# A Small Binder on a Strand-and-Loop Face: A VOC Family Protein

Target, a VOC family protein from Actinomycetota: MKTIWIELAALDIDRANRFYAAVFGHDPIDVARGDGRAIVIIPGDPVVSLNETTGFLPDGHGTLPYFDVDASASEAVATVIEAGGSVVESISERPGYGFFALVADTEGNHFYVHSSTR

Starting binder, a minibinder of 83 residues: GRPPVRRLPPDLDPNDPAALDAYFERHPIGGDRVVIVLRLPGSDAPPLVLRSSDPAALIEVNRKYLRNFPGLRAERAAVELRR

A model of the two together, with the target as the first chain:
């Protein structure tokens, strides 16, 4: 079994994309579909996309993706705030696992930032 | 309105990611965007239209679609000119 795709809900997909472009530093891959829009924000394994689809709503109470960032945890958190997101749990070390912060995007989705450096 | 497009050479197969990668390494697009249209042949379902100013990333997403959904085909590819 392997995960091939993860969708993040967006109420305003262009606003959400500006947030993730700032935090992850990517050029977006826009996907027009018959039932809405998607923007691929991570073209990896799995693919991660923003999806603006009726009835698909942002959530901070369920699944929490962990994104390993190239920057320090502090730099990533600063970028999240500057891009209009918020901090849900401030940076903490889990000894042997690195540094983690729980943040929210502009839509209300929560995710962990992970880095080996503070 | 839709931006004008530049068609790719007719012998360039958009279902061949390695060929697309080699082409765009030789022909940088600058500020324009690559567009790839994906469709289920014989289906009335609307197509998927992929757009990006990053050809390598777009081609990787195209590869993921084609790998993960075996009935899907890249119908055409073009460069969409910025206006």
């Amino acid at each position: 079994m392997k995960t091939i795709w993860i969708e993040l809900a967006a109420l305003d997909i262009d606003r959400a994309n500006r947030f993730y472009a700032a935090v992850f530093g990517h050029d977006p891959i826009d996907v027009a579909r018959g039932d809405g829009r998607a923007i691929v924000i991570i073209p990896g394994d799995p693919v991660v996309s923003l999806n603006e689809t009726t009835g698909f709503l942002p959530d901070g109470h369920g699944t929490l993706p962990y994104f390993d960032v190239d920057a320090s945890a502090s730099e990533a958190v600063a970028t999240v705030i500057e891009a209009g997101g918020s901090v849900v749990e401030s940076i903490s070390e889990r000894p042997g696992y690195g540094f983690f912060a729980l943040v929210a995007d502009t839509e209300g989705n929560h995710f962990y930032v992970h880095s080996s450096t503070r | 309105g839709r931006p004008p497009v530049r068609r790719l050479p007719p012998d360039l197969d958009p279902n061949d990611p390695a060929a697309l990668d080699a082409y765009f390494e030789r022909h940088p697009i600058g500020g324009d965007r690559v567009v790839i249209v994906l469709r289920l042949p014989g289906s009335d379902a609307p197509p998927l239209v992929l757009r990006s100013s990053d050809p390598a990333a777009l081609i990787e997403v195209n590869r993921k679609y084609l790998r993960n959904f075996p009935g899907l085909r890249a119908e055409r590819a073009a460069v969409e000119l910025r206006r």

The target sequence may be one domain of a longer protein. Every structure, contact and ranking here is computed by a model that scores predicted interfaces; nothing has been measured.

The target's site combines a mostly nonpolar strand surface (W5, I29, V31, A32, V40, V47) with loops carrying charge (K2, D27, D45) and the turn-forming residues P28, G34, P43 and G44. The starting binder meets it with three elements. Its strand 3 runs alongside the target's strand residues, with backbone hydrogen bonds from V49 to A32 and from R51 to D30. Its helix 2 lays A57, L58 and V61 on the target's I29, and places K64 and R67 near D45. Its loops supply D54, beside the target's D27, and F69, which packs against W5.

## The end of strand 3 and the helix face

The first mutant carries S52E and is inferior to the running best by the score, so the starting design stays. Binder S52, at the end of strand 3, hydrogen-bonds to the backbone of the target's P28 and packs against I29. With E52 the model finds no placement it trusts, so the new contacts cannot be read. A likely reason is charge: an acidic side chain replaces a neutral one close to the target's D27.

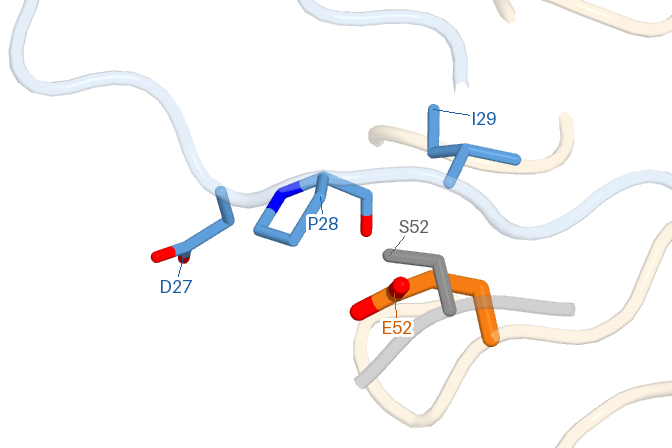
S52E on the binder, with the old side chain in gray, the new one in orange and the target's D27, P28 and I29 in blue. The close-ups each come from a single predicted structure, whose polar contacts are dashed; the text counts only contacts that most of the models share.

S52D + K64R + F69L is also inferior by the score, and the starting design is kept. Aspartate replaces the same serine, arginine replaces the helix lysine that packs on the target's G44 and V47 and pairs with D45, and leucine replaces the phenylalanine on W5. Again no reliable placement emerges. The acid at 52 may hurt as glutamate seems to, but the three replacements cannot be separated.

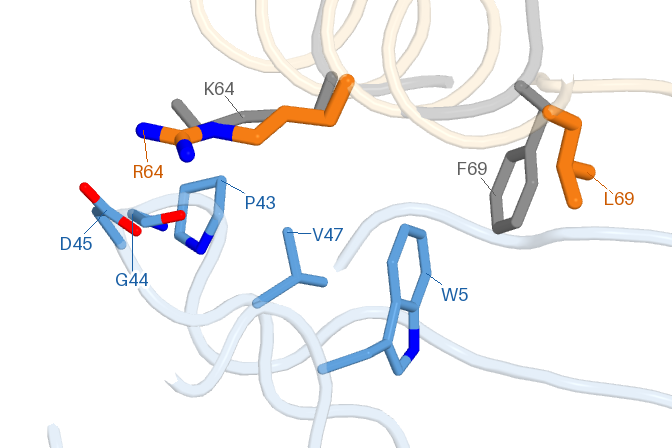
K64R and F69L on the binder, near the target's W5, P43, G44, D45 and V47.

A57V + L58K + K64I acts wholly on helix 2, and by the score this mutant is inferior; the running best is unchanged. Before the edits, A57 and L58 pack on the target's I29 while K64 forms its salt bridge with D45. The model offers no dependable pose afterwards. L58K puts a charge where a nonpolar side chain met isoleucine, which may contribute, though the trial does not isolate it.

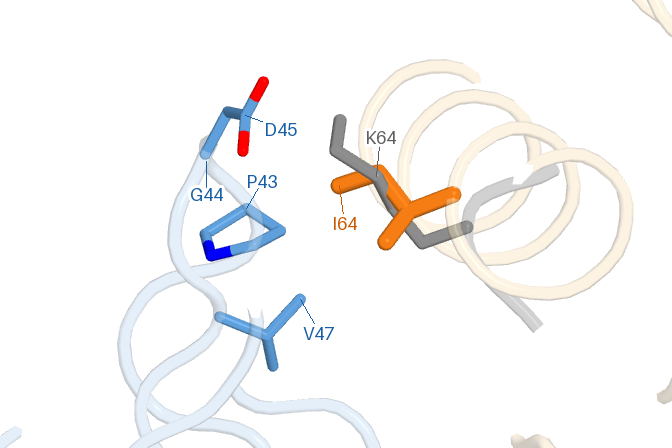
K64I on the binder, near the target's P43, G44, D45 and V47.

## The helix end and strand 1

R67K is level with the running best by the score and is not carried forward. Near the end of helix 2, R67 forms a salt bridge with the target's D45 but also sits close to the like-charged K2. K67 still sits near K2, and its salt bridge no longer appears. The positive charge is kept, which may be why so little changes.

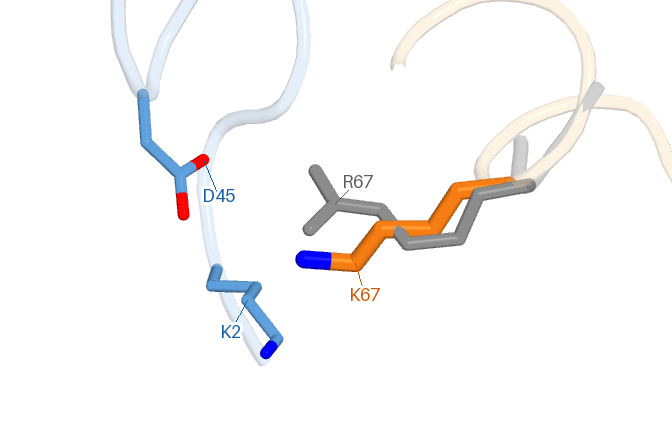
R67K on the binder, between the target's K2 and D45.

R6P, in the binder's strand 1, also comes out level by the score, and the running best stands. Neither R6 nor P6 has a steady contact with the target. The one listed change is elsewhere, where L58 no longer packs on the target's I29. A position this detached from the interface probably has little direct influence on the score.

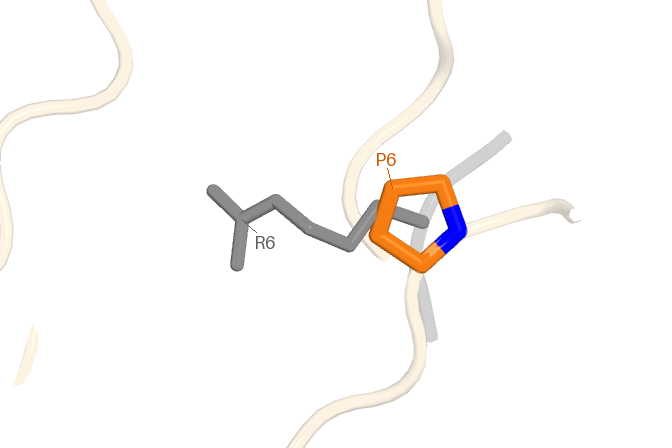
R6P on the binder, with no target residue close enough to be drawn.

## The loop facing D27

D54H is superior by the score and becomes the running best. D54 lies in the loop between strand 3 and helix 2, packed against the target's D27 despite their matching negative charges. H54 keeps the packing on D27 without placing acid against acid. Relief of that repulsion is the simplest explanation.

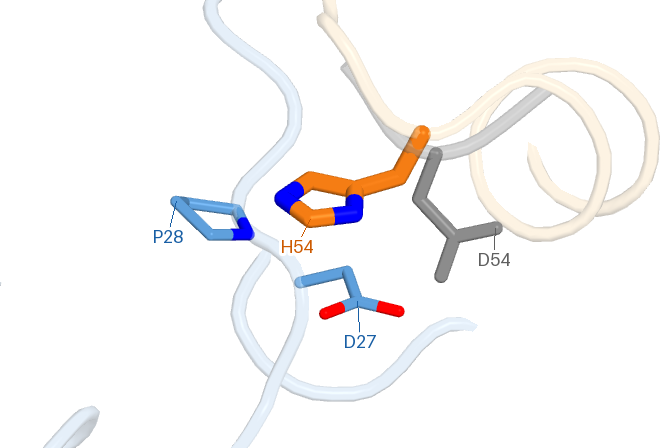
D54H on the binder, beside the target's D27 and P28.

## The middle of helix 2

K64Y is inferior to the running best by the score and is set aside. In the current design, K64 hydrogen-bonds to the backbone of the target's P43 and packs on G44 and V47. Y64 instead hydrogen-bonds to the backbone of I4 and packs on I4, W5, G44, D45 and V47. It makes more contacts of its own, but binder F69 loses its packing on W5. The bulky ring may be taking space that F69 had used.

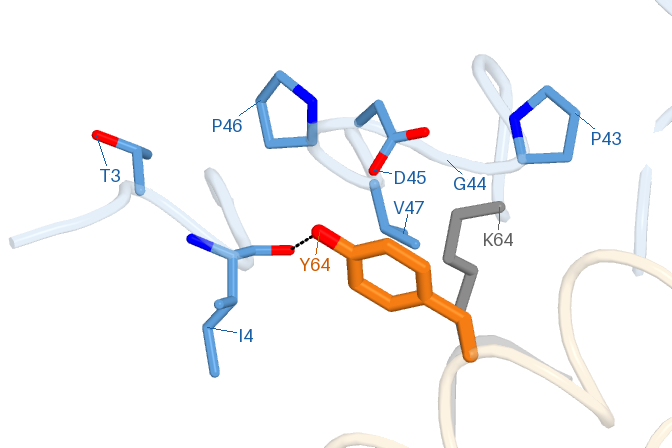
K64Y on the binder, with the target's T3, I4, P43, G44, D45, P46 and V47.

V61L is superior by the score, and L61 is carried forward. V61 sits mid-helix against the target's I29, V40 and P43. L61 keeps I29 and V40 and exchanges P43 for V47. The larger nonpolar side chain probably suits this greasy patch better.

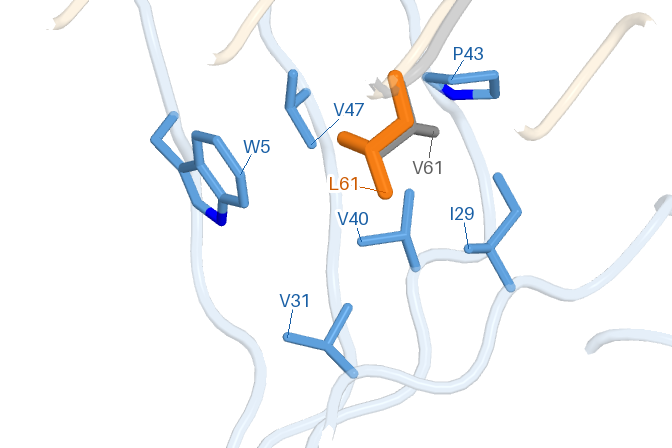
V61L on the binder, with the target's W5, I29, V31, V40, P43 and V47.

A57L is far inferior by the score, leaving the running best in place. Like A57, L57 packs on the target's I29, and K64 regains a salt bridge with D45. But S52 loses its hydrogen bond to the backbone of P28, L58 leaves I29, and E60 leaves P43. Leucine is probably too large for this spot, disturbing its neighbors for no new contact of its own.

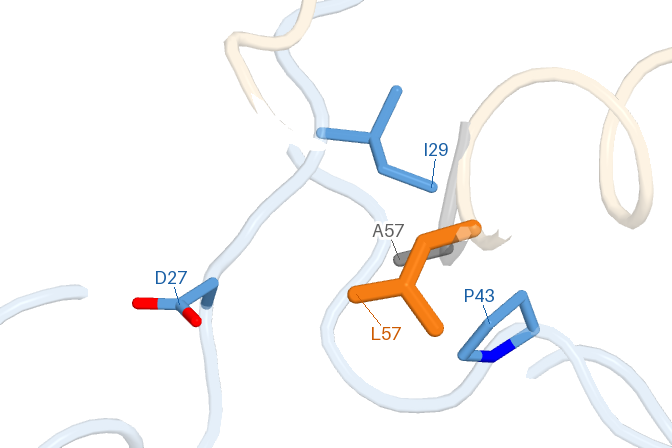
A57L on the binder, with the target's D27, I29 and P43.

## The D27 loop, the helix lysine and strand 3

I29V + H54Y is superior by the score and becomes the running best. The first replacement is at the binder's own residue 29, not the target's I29, and that loop position has no steady target contact before or after. At 54, the side chain goes from packing on the target's D27 to packing on both D27 and P28, while L58 loses its contact with the target's I29. The larger aromatic ring offers a plausible reason, although the two edits were not tested apart.

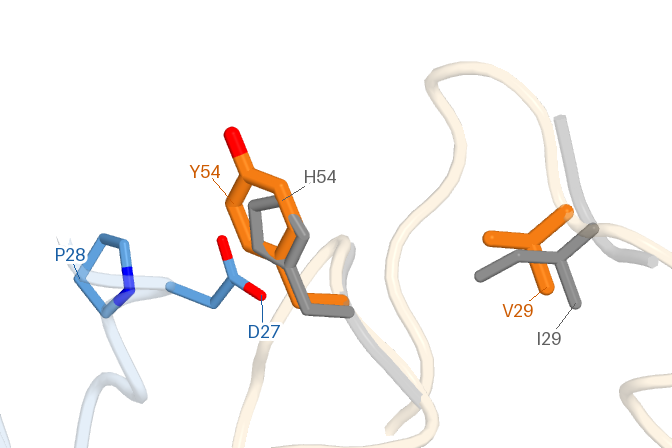
H54Y and I29V on the binder, with the target's D27 and P28.

K64D is inferior by the score and is not kept. K64 now packs on the target's P43, G44, D45 and V47; D64 retains only V47, and F69 again loses W5. An acidic side chain near the target's D45 is an evident liability, and probably part of the cause.

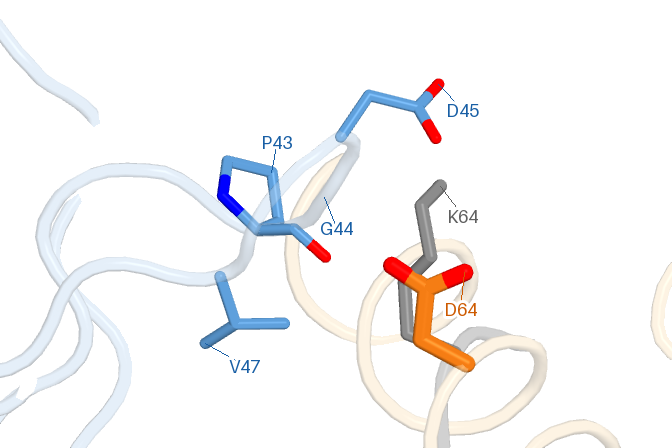
K64D on the binder, with the target's P43, G44, D45 and V47.

R51N is level with the running best by the score, which therefore stays as it was. R51, in strand 3, contributes a hydrogen bond from its backbone to the backbone of the target's D30, and N51 makes the same one. Since the side chain has no listed role, exchanging it plausibly costs little.

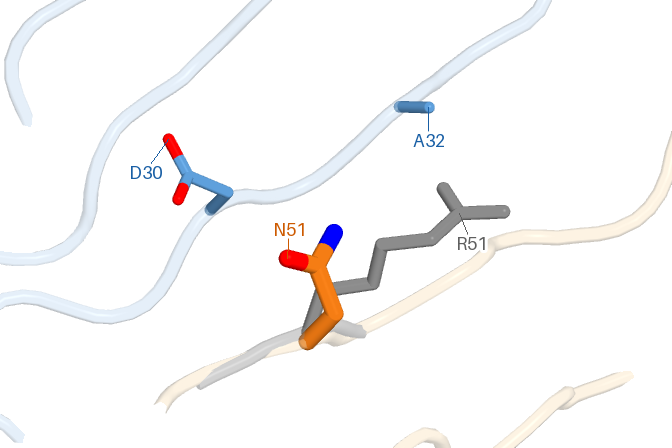
R51N on the binder, with the target's D30 and A32.

## From the D27 loop to the end of the helix

Y54N + Y65F + N68R is far inferior by the score and is dropped. N54 only grazes the target's H26 and D27, whereas Y54 packs on D27 and P28. F65 still packs on W5, and R68 still packs on I4, as the residues they replace do. Binder S53 gains a hydrogen bond to D27 and K64 a salt bridge with D45, but S52 loses its bond to the backbone of P28, and F69 loses both I4 and W5. The loss of aromatic packing at 54 and 69 may weigh most, but no single edit can be blamed.

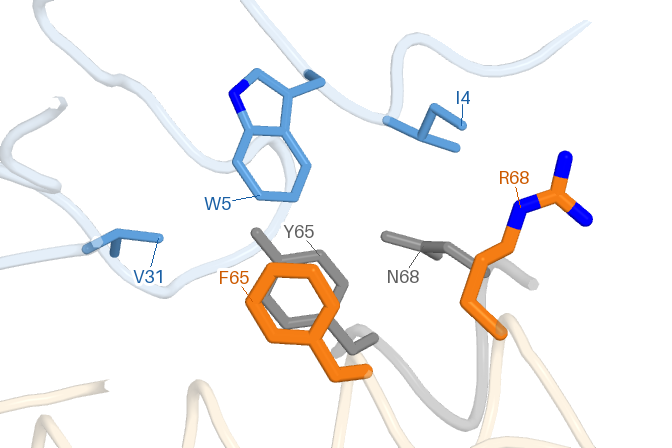
N68R and Y65F on the binder, with the target's I4, W5 and V31.

A57S + K64S + G71R is superior by the score and becomes the running best. S57 still packs on the target's I29 and adds a hydrogen bond to D27. S64 gives up the lysine's packing on P43, G44, D45 and V47 but hydrogen-bonds to the backbone of P43. R71, in a loop, has no steady target contact, as G71 had none. Elsewhere, P46 gains packing on R33 and L61 on P43. Small polar side chains may fit here, though the credit cannot be divided among the three.

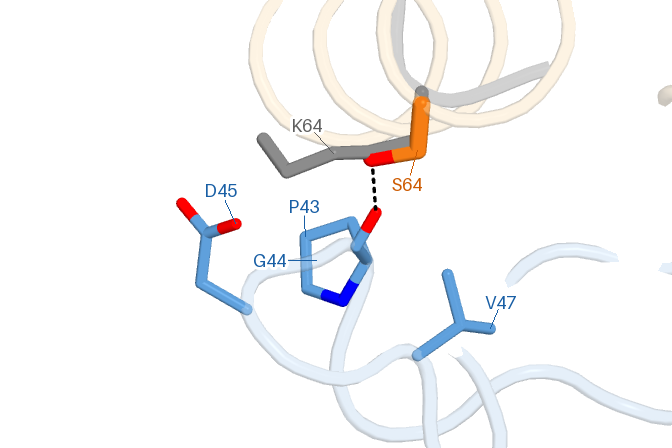
K64S on the binder, with the target's P43, G44, D45 and V47.

## The start of strand 3 and the helix end

P46S + Y65F + R67S is far inferior by the score, and the running best remains. P46, in the loop leading into strand 3, packs on the target's R33 and G34; S46 makes only a faint contact with D35. F65 keeps W5, S67 has neither the salt bridge with D45 nor any other steady contact, and S57 leaves I29. Loss of the charge at 67 and of nonpolar surface at 46 are both reasonable causes, and they remain entangled.

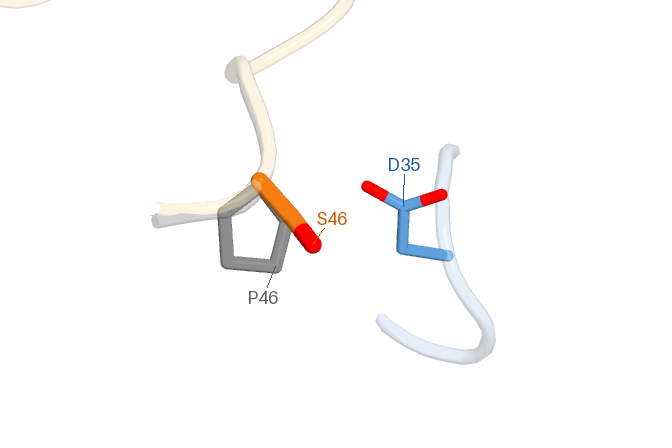
P46S, with the old binder laid onto the new pose and the target's D35 drawn.

F69M is inferior by the score and is not adopted. F69, in the loop after helix 2, packs on the target's I4 and W5, while M69 has no steady contact. Methionine is nonpolar too, so the aromatic ring itself is probably what matters against tryptophan.

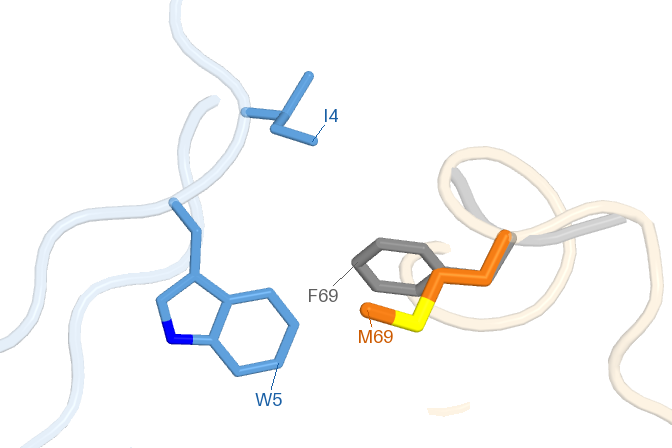
F69M on the binder, with the target's I4 and W5.

## Strand 3, its loop and the helix core

L50I + R51A is far inferior by the score, so the running best is retained. L50 packs on the target's V31, and R51 makes its backbone hydrogen bond to D30. In the mutant the whole pose shifts and both contacts vanish. Asparagine at 51 was tolerated alone, which hints at a larger role for L50I, but alanine was never tried separately.

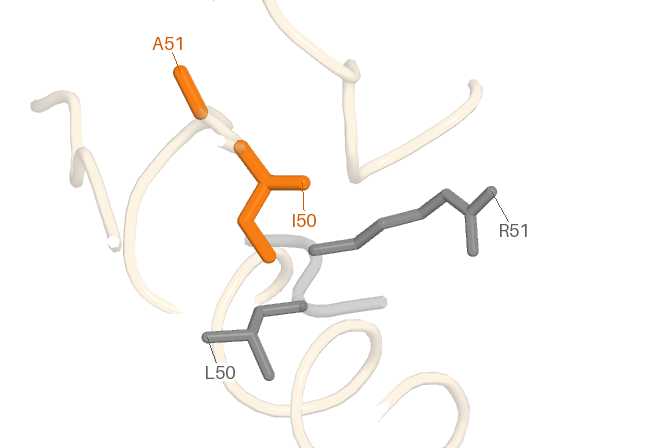
L50I and R51A, with the old binder laid onto the new pose and no target residue close enough to be drawn.

Y54F + L58F + N68Y is far inferior by the score and is discarded. F54 still packs on the target's D27 and P28, F58 touches I29 as lightly as L58 does, and Y68 still packs on I4. The only listed loss is the packing of S57 on I29. That seems too little to explain so large a drop, and the contacts offer no better account.

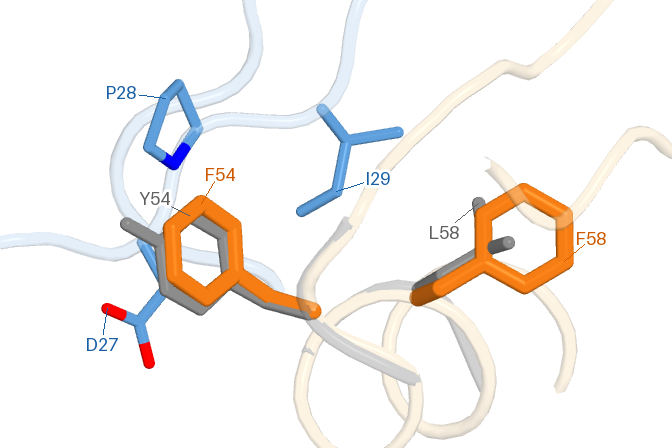
Y54F and L58F on the binder, with the target's D27, P28 and I29.

P46A + L61F is far inferior by the score, and the running best is unchanged. A46 makes only weak contact with the target's R33 and G34. F61 keeps I29, V40, P43 and V47 and adds W5. L48 gains V31, S57 a hydrogen bond to the backbone of D27, and L58 packing on I29, while S64 loses its bond to the backbone of P43. Added contacts thus accompany a much poorer score; weaker packing at 46 may contribute, but the contacts do not settle it.

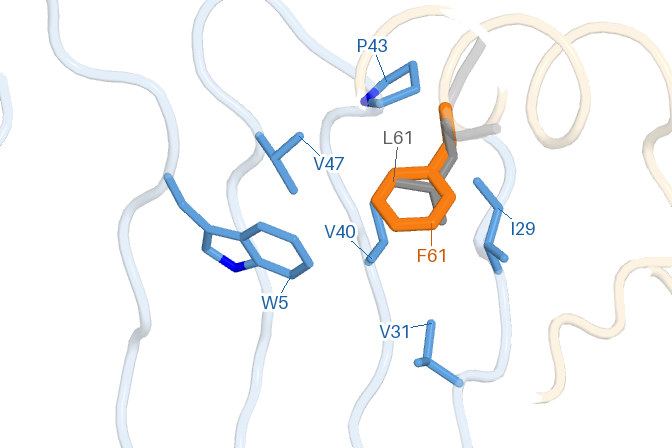
L61F on the binder, with the target's W5, I29, V31, V40, P43 and V47.

## The overall best

The overall best is the mutant that introduced S57, S64 and R71, which also carries V29, Y54 and L61. It is far superior to the starting design by the score, and its predicted interface is confident.

Overall best binder: GRPPVRRLPPDLDPNDPAALDAYFERHPVGGDRVVIVLRLPGSDAPPLVLRSSYPASLIELNRSYLRNFPRLRAERAAVELRR

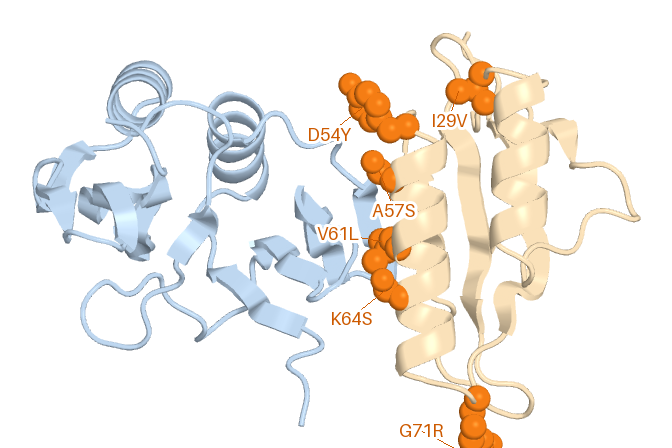
The whole complex, target in pale blue and binder in pale orange, with the side chains that differ from the start shown as orange spheres.

## What this target wants from a binder

The predictions favor a strand that pairs with the target's A32 and D30 through its backbone. At 51 the side chain looks replaceable, since asparagine is level with arginine. L50 meets V31 and is best kept, though isoleucine was tried only alongside another edit. P46 covers R33 and G34; serine and alanine both appear only in poor combinations.

Near the target's D27, acid is best avoided. Position 52 favors a small neutral serine that can bond to the backbone of P28. Position 54 favors a neutral ring: histidine improves on aspartate, and tyrosine does well together with a change at 29.

Along the helix, size matters. Position 57 should stay small, with alanine or serine rather than leucine. Position 61 favors leucine over valine, while phenylalanine was seen only in a poor pair. Position 64 accepts lysine, and serine within a successful trio, but tyrosine and aspartate each score worse alone and disturb F69. At 67 a positive charge suits D45, with lysine level with arginine; serine was tried only in a poor combination.

F69 should remain aromatic against W5 and I4, since methionine alone scores worse. Y65 and N68 are reasonable to keep, but their replacements came only in combinations, so their own importance is unresolved. Above all, the predictions caution against counting contacts: at 61 and 64, larger rings touch more of the target and still accompany poorer scores.